Reshaping a minibinder for a Myb/SANT-like domain

The starting design is a 64-residue minibinder with an aspartate-rich tail followed by three helices. Its target is a Myb/SANT-like domain-containing protein from Tuberaceae.

Target: MAKTKWTEAMVETMLRILYEQVLQGERAENGFKKKAWTAAKEGLRVIHNIDLEASQLKAKWSNLKKDYDTYTAIKNNSGFGWDNIQGVPTAPDSVWDAYLKAHPEAEKFCL

Starting design: DDDDDDDDSMSDEDLKKFILVQIAILRIKAISSKEEIEELIKKLRKKDNSDFVNYAIFEIRKNQ

Predicted complex (target, then binder):
Amino acid sequence: MAKTKWTEAMVETMLRILYEQVLQGERAENGFKKKAWTAAKEGLRVIHNIDLEASQLKAKWSNLKKDYDTYTAIKNNSGFGWDNIQGVPTAPDSVWDAYLKAHPEAEKFCL
Amino acid sequence: DDDDDDDDSMSDEDLKKFILVQIAILRIKAISSKEEIEELIKKLRKKDNSDFVNYAIFEIRKNQ
């Protein structure tokens, strides 16, 4: 299956449906119930005319959480300073070079 | 197997905040006015200074 390009509108549709599942208390002990993924899949089909598999939705959700977790890992690392106005980590290039060697996923947060 | 890939250690309250912040990022990134974006960032930070909001500010500004 070719990898589908997620538009921002598609991501928002998925997120709103998942949010409704949280509001309804229809959550599994350690995640979303199968019905939540089914509802999100149906919403994407109806609203955006795209038929994705539940695994593709779960992967997108997992990537959103991973990006957030990667950001917070930098924030919790004592080797980094913070520009609280811009919300960005600050560090000398040598600190970034060492960090990125161990954590290549953090590259998107290095500016 | 039913929900293994969406394992989540967040409380329901934190999960709600995370989702709403993700939606806010998407909505604010669509705004073309830099002045309007900065005003919305100011409002976000005033209401909540959590890691969720700090992340949102980062994502919004990296597209500017």

The binder's first helix lays L15, F18, I19 and I23 across a largely hydrophobic surface that includes the target's L15, Y19, V22 and W61. Its third helix sets F52, Y55 and F58 against the target's Y68, Y71, V88 and F109. All structures and binding effects here are computed, and none is measured. Each trial swaps binder residues in the working design, the best so far, and is judged against it.

1. How does D to N at position 5 look for binding? Prediction: Unremarkable, with binding unchanged. Neither side chain keeps a steady hold on the target, so removing this tail charge appears to cost nothing. The starting design remains the working design.

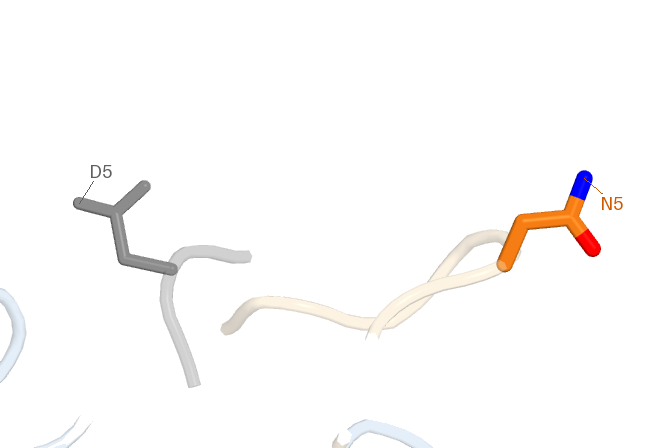
D to N at position 5, with no target residue near enough to draw; close-ups show old side chains in gray, new ones in orange and target residues in blue. Throughout, dashed lines are the polar contacts of just the one model drawn; the text follows the consensus of the predictions, so the two can differ.

2. Is D to I at position 3, with L to A at position 26, an upgrade? Prediction: No, more of a sidegrade. I3 finds no lasting partner. L26 rests on the target's E8, V11 and E12, which the smaller alanine only grazes. New contacts from the binder's Q22 and K29 may compensate. Neither swap is kept.

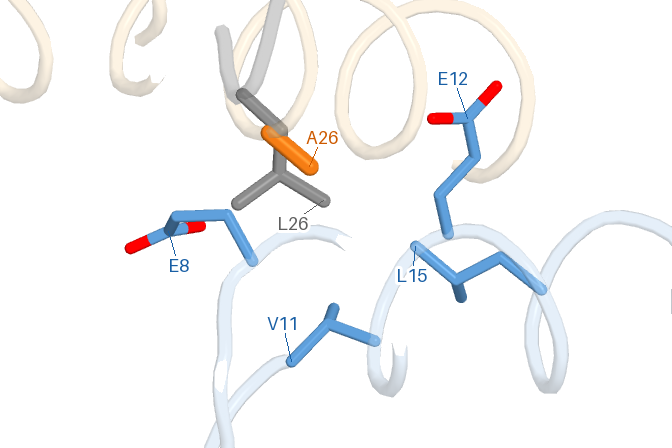
L to A at position 26, beside target E8, V11, E12 and L15.

3. What happens to complex formation with D to G at position 12, F to N at position 18 and D to F at position 51? Prediction: It is strongly disfavoured. G12 loses the salt bridge to target R27. F18 lies against target W61, L64, K65 and Y68, whereas the small, polar N18 holds only W61. F51 gains packing but gives up the salt bridge to target K75. Losing the aromatic ring at 18 is a plausible cause, though the three effects cannot be separated. All are discarded.

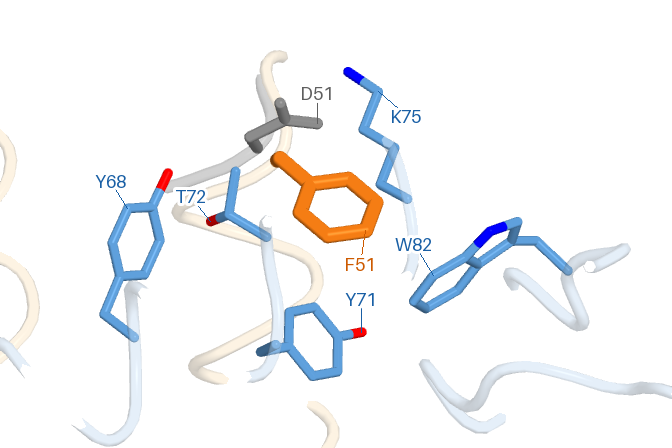
D to F at position 51, among target Y68, Y71, T72, K75 and W82.

4. Would Y to H at position 55 help or hurt the interaction with the target? Prediction: Help. Histidine keeps tyrosine's packing against target Y68, Y71 and F109 and adds a hydrogen bond to target D67. Its compact ring, with nitrogens able to donate a hydrogen bond, seems to suit an aromatic pocket edged by an acid. The binder's E59 also gains a salt bridge to target K108, despite nearing the like-charged D67. H55 joins the working design.

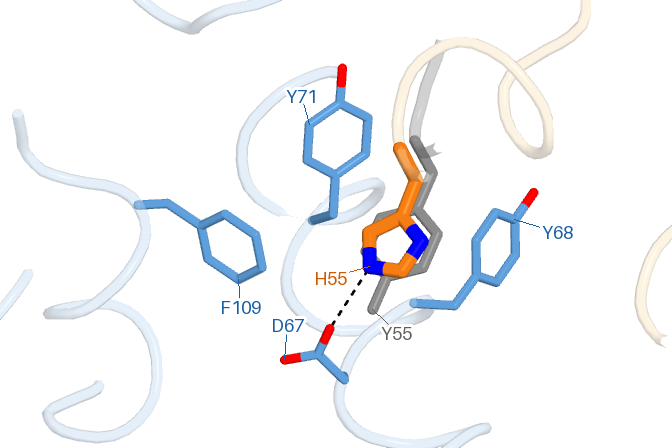
Y to H at position 55, with target D67, Y68, Y71 and F109.

5. How do D to N at position 4, K to G at position 16 and R to K at position 27 look for binding? Prediction: Much the same as before. Position 4 stays peripheral, G16 sheds most of the packing on target Y19 and V22, and K27 loses the salt bridge to target E12. The contacts do not explain why these losses are tolerated. The working design stands.

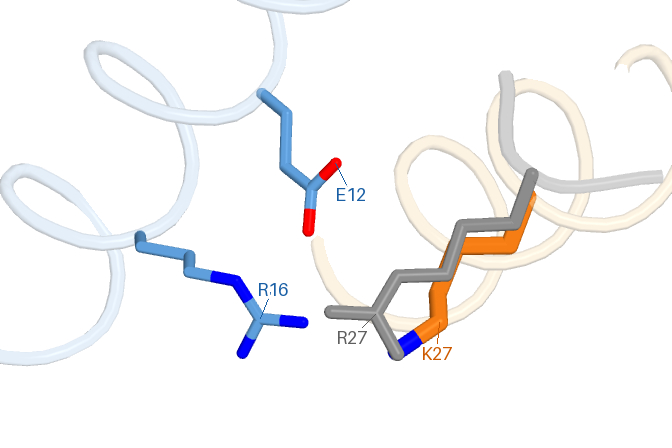
R to K at position 27, near target E12 and R16.

6. Is D to N at position 5 an upgrade now that H55 is present? Prediction: No, a sidegrade. Where aspartate has no steady contact, asparagine merely brushes target N30, apparently too little to matter. D5 stays.

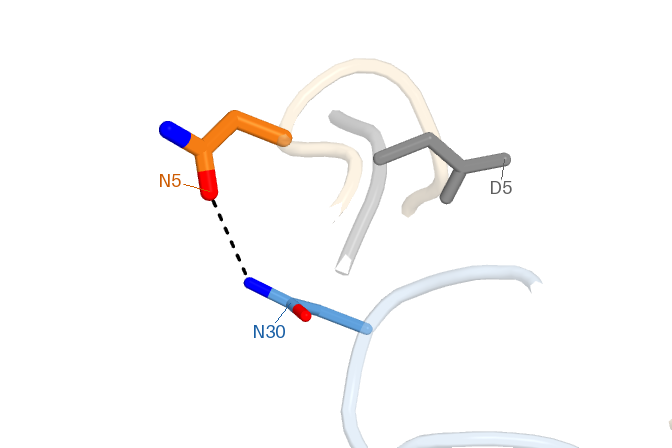
D to N at position 5, near target N30.

7. How does complex formation respond to D to S at position 7, H to F at position 55 and E to Q at position 59? Prediction: It is disfavoured. Each swap removes a polar link to the target: the salt bridge from 7 to K65, the hydrogen bond from 55 to D67 and the salt bridge from 59 to K108. Any of them could contribute, and the swaps are dropped.

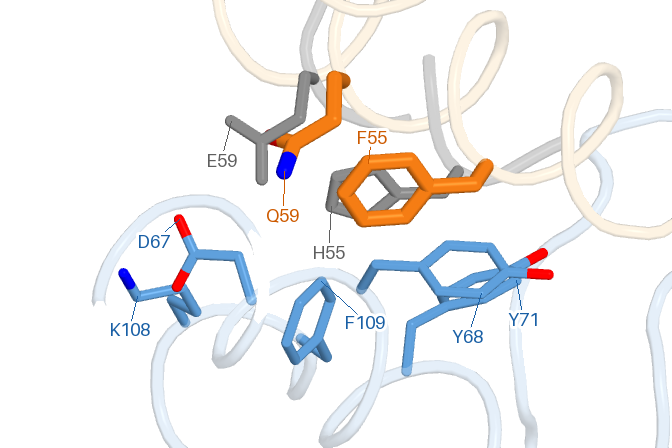
H to F at position 55 and E to Q at position 59, with target D67, Y68, Y71, K108 and F109.

8. Would D to K at position 5, D to R at position 12 and L to I at position 26 help or hurt? Prediction: Help. K5 has no steady partner, and I26 covers the same target residues as leucine. The clearest change is at 12, where arginine trades a salt bridge with target R27 for hydrogen bonds to the backbone of target V22 and L23. A long hydrogen-bond donor suits the exposed carbonyls at a helix end, but its share of the gain is not isolated. All three enter the working design.

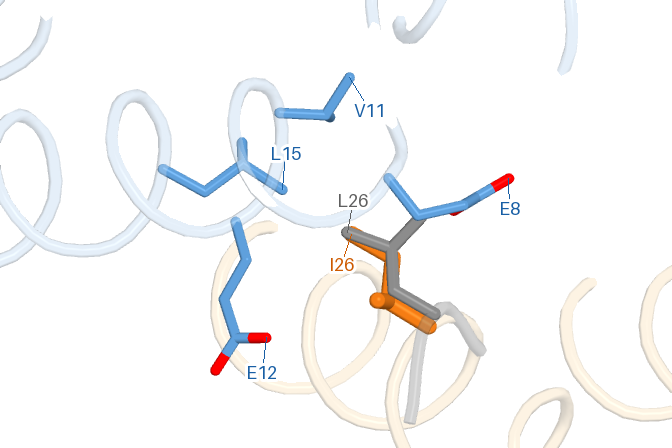
L to I at position 26, beside target E8, V11, E12 and L15.

9. How do K to H at position 29 and F to I at position 58 look for binding? Prediction: Very poor; binding deteriorates sharply. H29 replaces a salt bridge to target E8 with a hydrogen bond and packing. I58 still meets target Y71, V88 and F109 but no longer reaches L111, and the binder's nearby N54 and R61 lose hydrogen bonds. Isoleucine may underfill this pocket, although H29 could share the blame. Both are set aside.

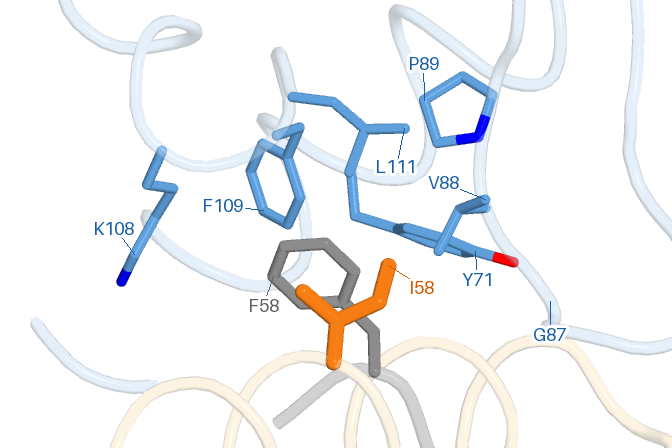
F to I at position 58, among target Y71, G87, V88, P89, K108, F109 and L111.

10. Is D to F at position 7, with I to L at position 19, an upgrade? Prediction: No, roughly a tie. D7 only skims target K65, and F7 settles nowhere. The binder's L19 retains isoleucine's contacts with target L15, L18, Y19 and W61 and adds F32, without evident benefit. The pair is not adopted.

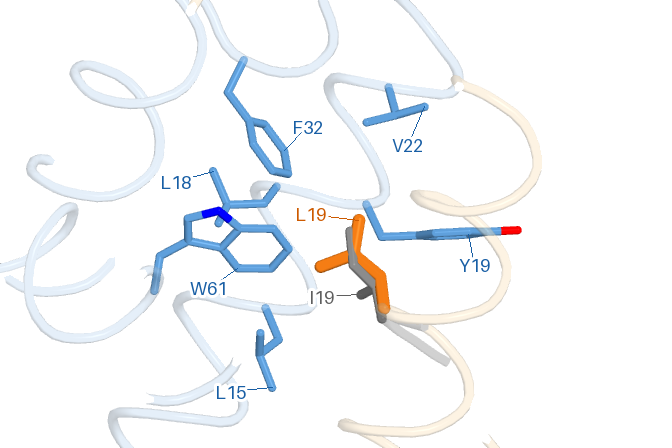
I to L at position 19, with target L15, L18, Y19, V22, F32 and W61.

11. What do D to Y at position 3 and D to G at position 8 do to complex formation? Prediction: They leave it essentially unaffected. Y3 goes from aspartate's lack of contact to a glancing touch on target A28 and N30, and position 8 is only loosely engaged before and after. The working design is unchanged.

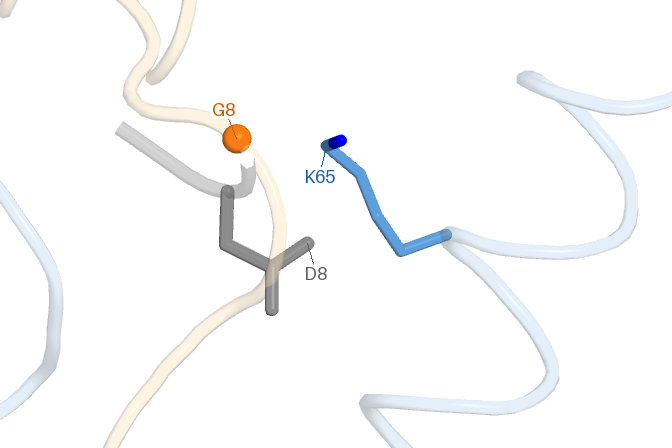
D to G at position 8, near target K65.

12. Would D to A at position 4 and I to L at position 19 help or hurt? Prediction: Neither, really. A4 just grazes target N30, and leucine meets the same target residues as isoleucine. This hydrophobic site seems to accept either shape. Neither swap carries forward.

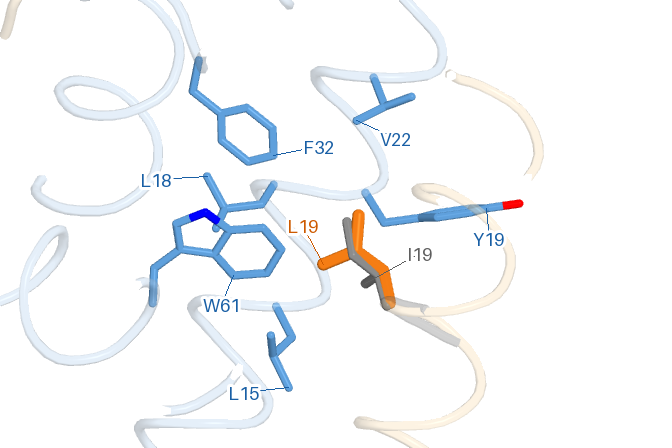
I to L at position 19, surrounded by target L15, L18, Y19, V22, F32 and W61.

13. How do R to E at position 12 and Q to M at position 22 look for binding? Prediction: Poor; binding deteriorates. Glutamate touches target V22 but cannot donate arginine's hydrogen bonds to the backbone. M22 sits more firmly on target L64 than glutamine does, while the binder's H55 loses its bond to target D67. Either loss of hydrogen bonding could matter. R12 and Q22 remain.

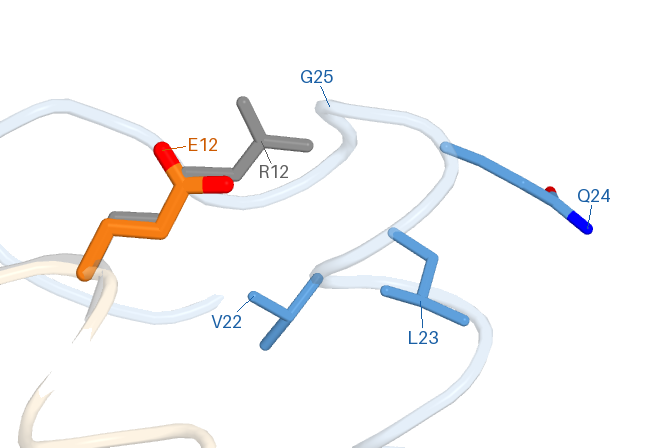
R to E at position 12, beside target V22, L23, Q24 and G25.

14. Are D to A at position 4, F to Q at position 52 and H to F at position 55 an upgrade? Prediction: No, a downgrade. A4 stays marginal, and Q52 still leans on target Y68. F55 packs in the pocket but cannot hydrogen-bond to target D67, and the bridge from binder E59 to target K108 disappears. Position 55 is the likeliest source, and the set is dropped.

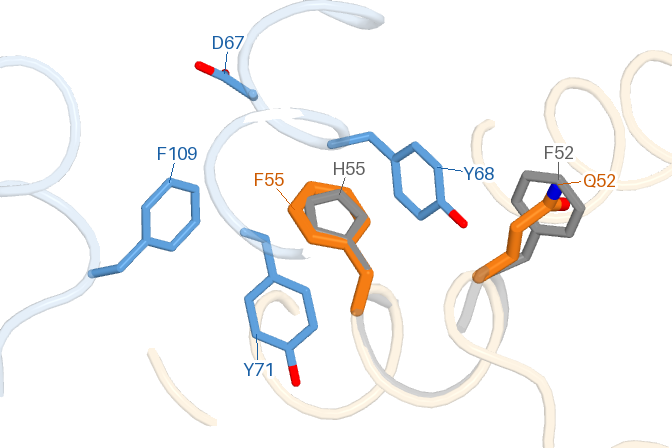
H to F at position 55 and F to Q at position 52, with target D67, Y68, Y71 and F109.

15. How does complex formation fare with D to F at position 7 and H to F at position 55? Prediction: It is disfavoured. F7 now packs against target N30, G31 and W37, but the links to target D67 and K108 are lost again. Whatever the tail gains apparently falls short of that cost, so neither swap stays.

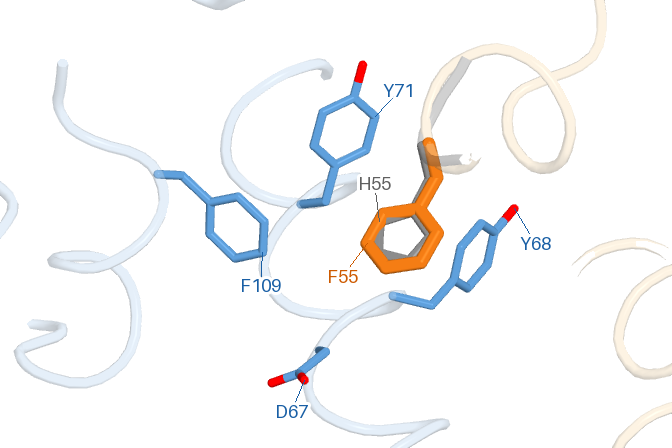
H to F at position 55, with target D67, Y68, Y71 and F109.

16. Would F to Y at position 58 help or hurt? Prediction: Hurt. Tyrosine adds a hydrogen bond to the backbone of target K108 but, like isoleucine, loses contact with target L111. The pocket seems to prefer a fully nonpolar ring, and the extra bond may not repay the cost of accommodating a hydroxyl. F58 is retained.

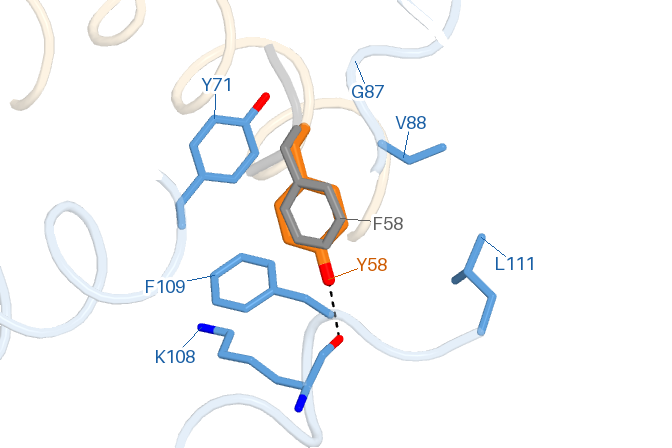
F to Y at position 58, among target Y71, G87, V88, K108, F109 and L111.

17. How do D to Y at position 3 and D to F at position 7 look for binding? Prediction: Promising; binding improves. Two nearly idle aspartates give way to engaged rings. Y3 lies along target E29, G31, F32 and K33 and hydrogen-bonds to the backbone of E26, while F7 packs against target W37, K58 and W61. The binder's D2 and D4 also pair backbone to backbone with target K34 and F32. Neither swap brings a gain in its earlier combinations, which suggests that the rings anchor the tail jointly. Both join the working design.

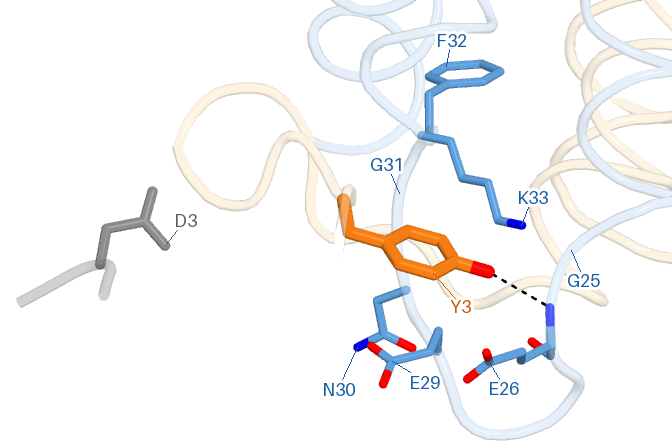
D to Y at position 3, along target G25, E26, E29, N30, G31, F32 and K33.

18. Is H to F at position 55, on its own, an upgrade? Prediction: No, a downgrade. Phenylalanine packs against the same target residues, yet the hydrogen bond to D67 and the bridge from binder E59 to target K108 both vanish. With no other swap involved, this supports the inference that histidine's polar ring matters here. H55 stays.

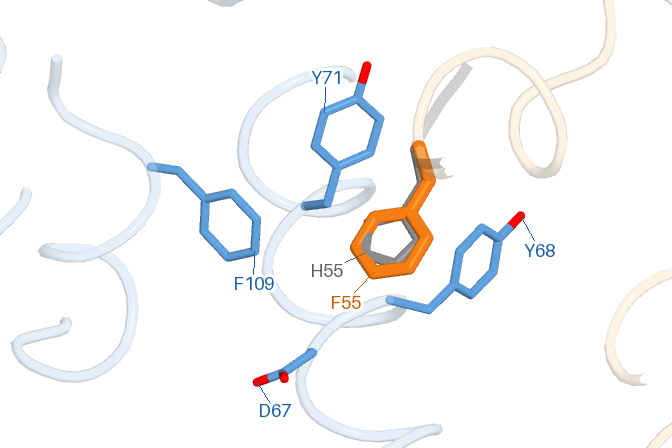
H to F at position 55, facing target D67, Y68, Y71 and F109.

The best design overall comes from trial 17. It differs from the start by Y3, K5, F7, R12, I26 and H55, and is predicted to bind far better, with a confidently modelled interface.

Final design: DDYDKDFDSMSREDLKKFILVQIAIIRIKAISSKEEIEELIKKLRKKDNSDFVNHAIFEIRKNQ

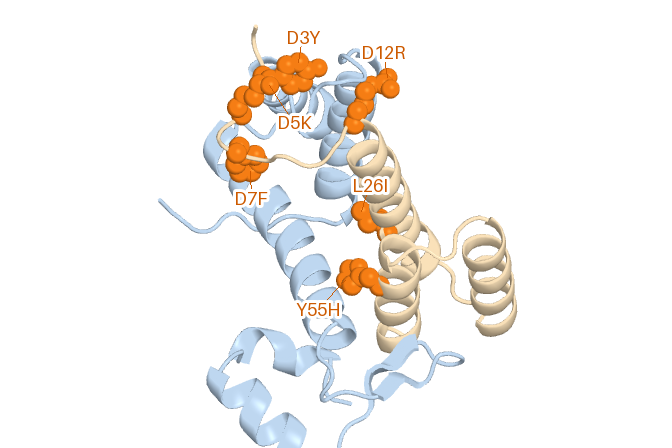
The final complex, with the target in pale blue, the binder in pale orange and side chains that differ from the start as orange spheres.

What does this target want from a binder? The predictions favor a hydrophobic first helix, with binder L15, F18, I19 and I23 covering the surface around target L15, Y19 and W61; leucine serves about as well at 19. On the third helix, they favor histidine at 55 to reach target D67, accompanied by binder E59 pairing with target K108, and phenylalanine at 58 for the pocket formed by target Y71, V88, F109 and L111. These two preferences, at 55 and 58, rest on single swaps. Combined swaps point to arginine at 12 for the target's backbone near V22 and L23, and to aromatic rings at both 3 and 7 to fasten the tail.

The predictions disfavor phenylalanine at 55, tyrosine at 58 and, to a lesser degree, the original tyrosine at 55. Isoleucine at 58, asparagine at 18 and glycine or glutamate at 12 also look worth avoiding, though each appears only alongside other swaps.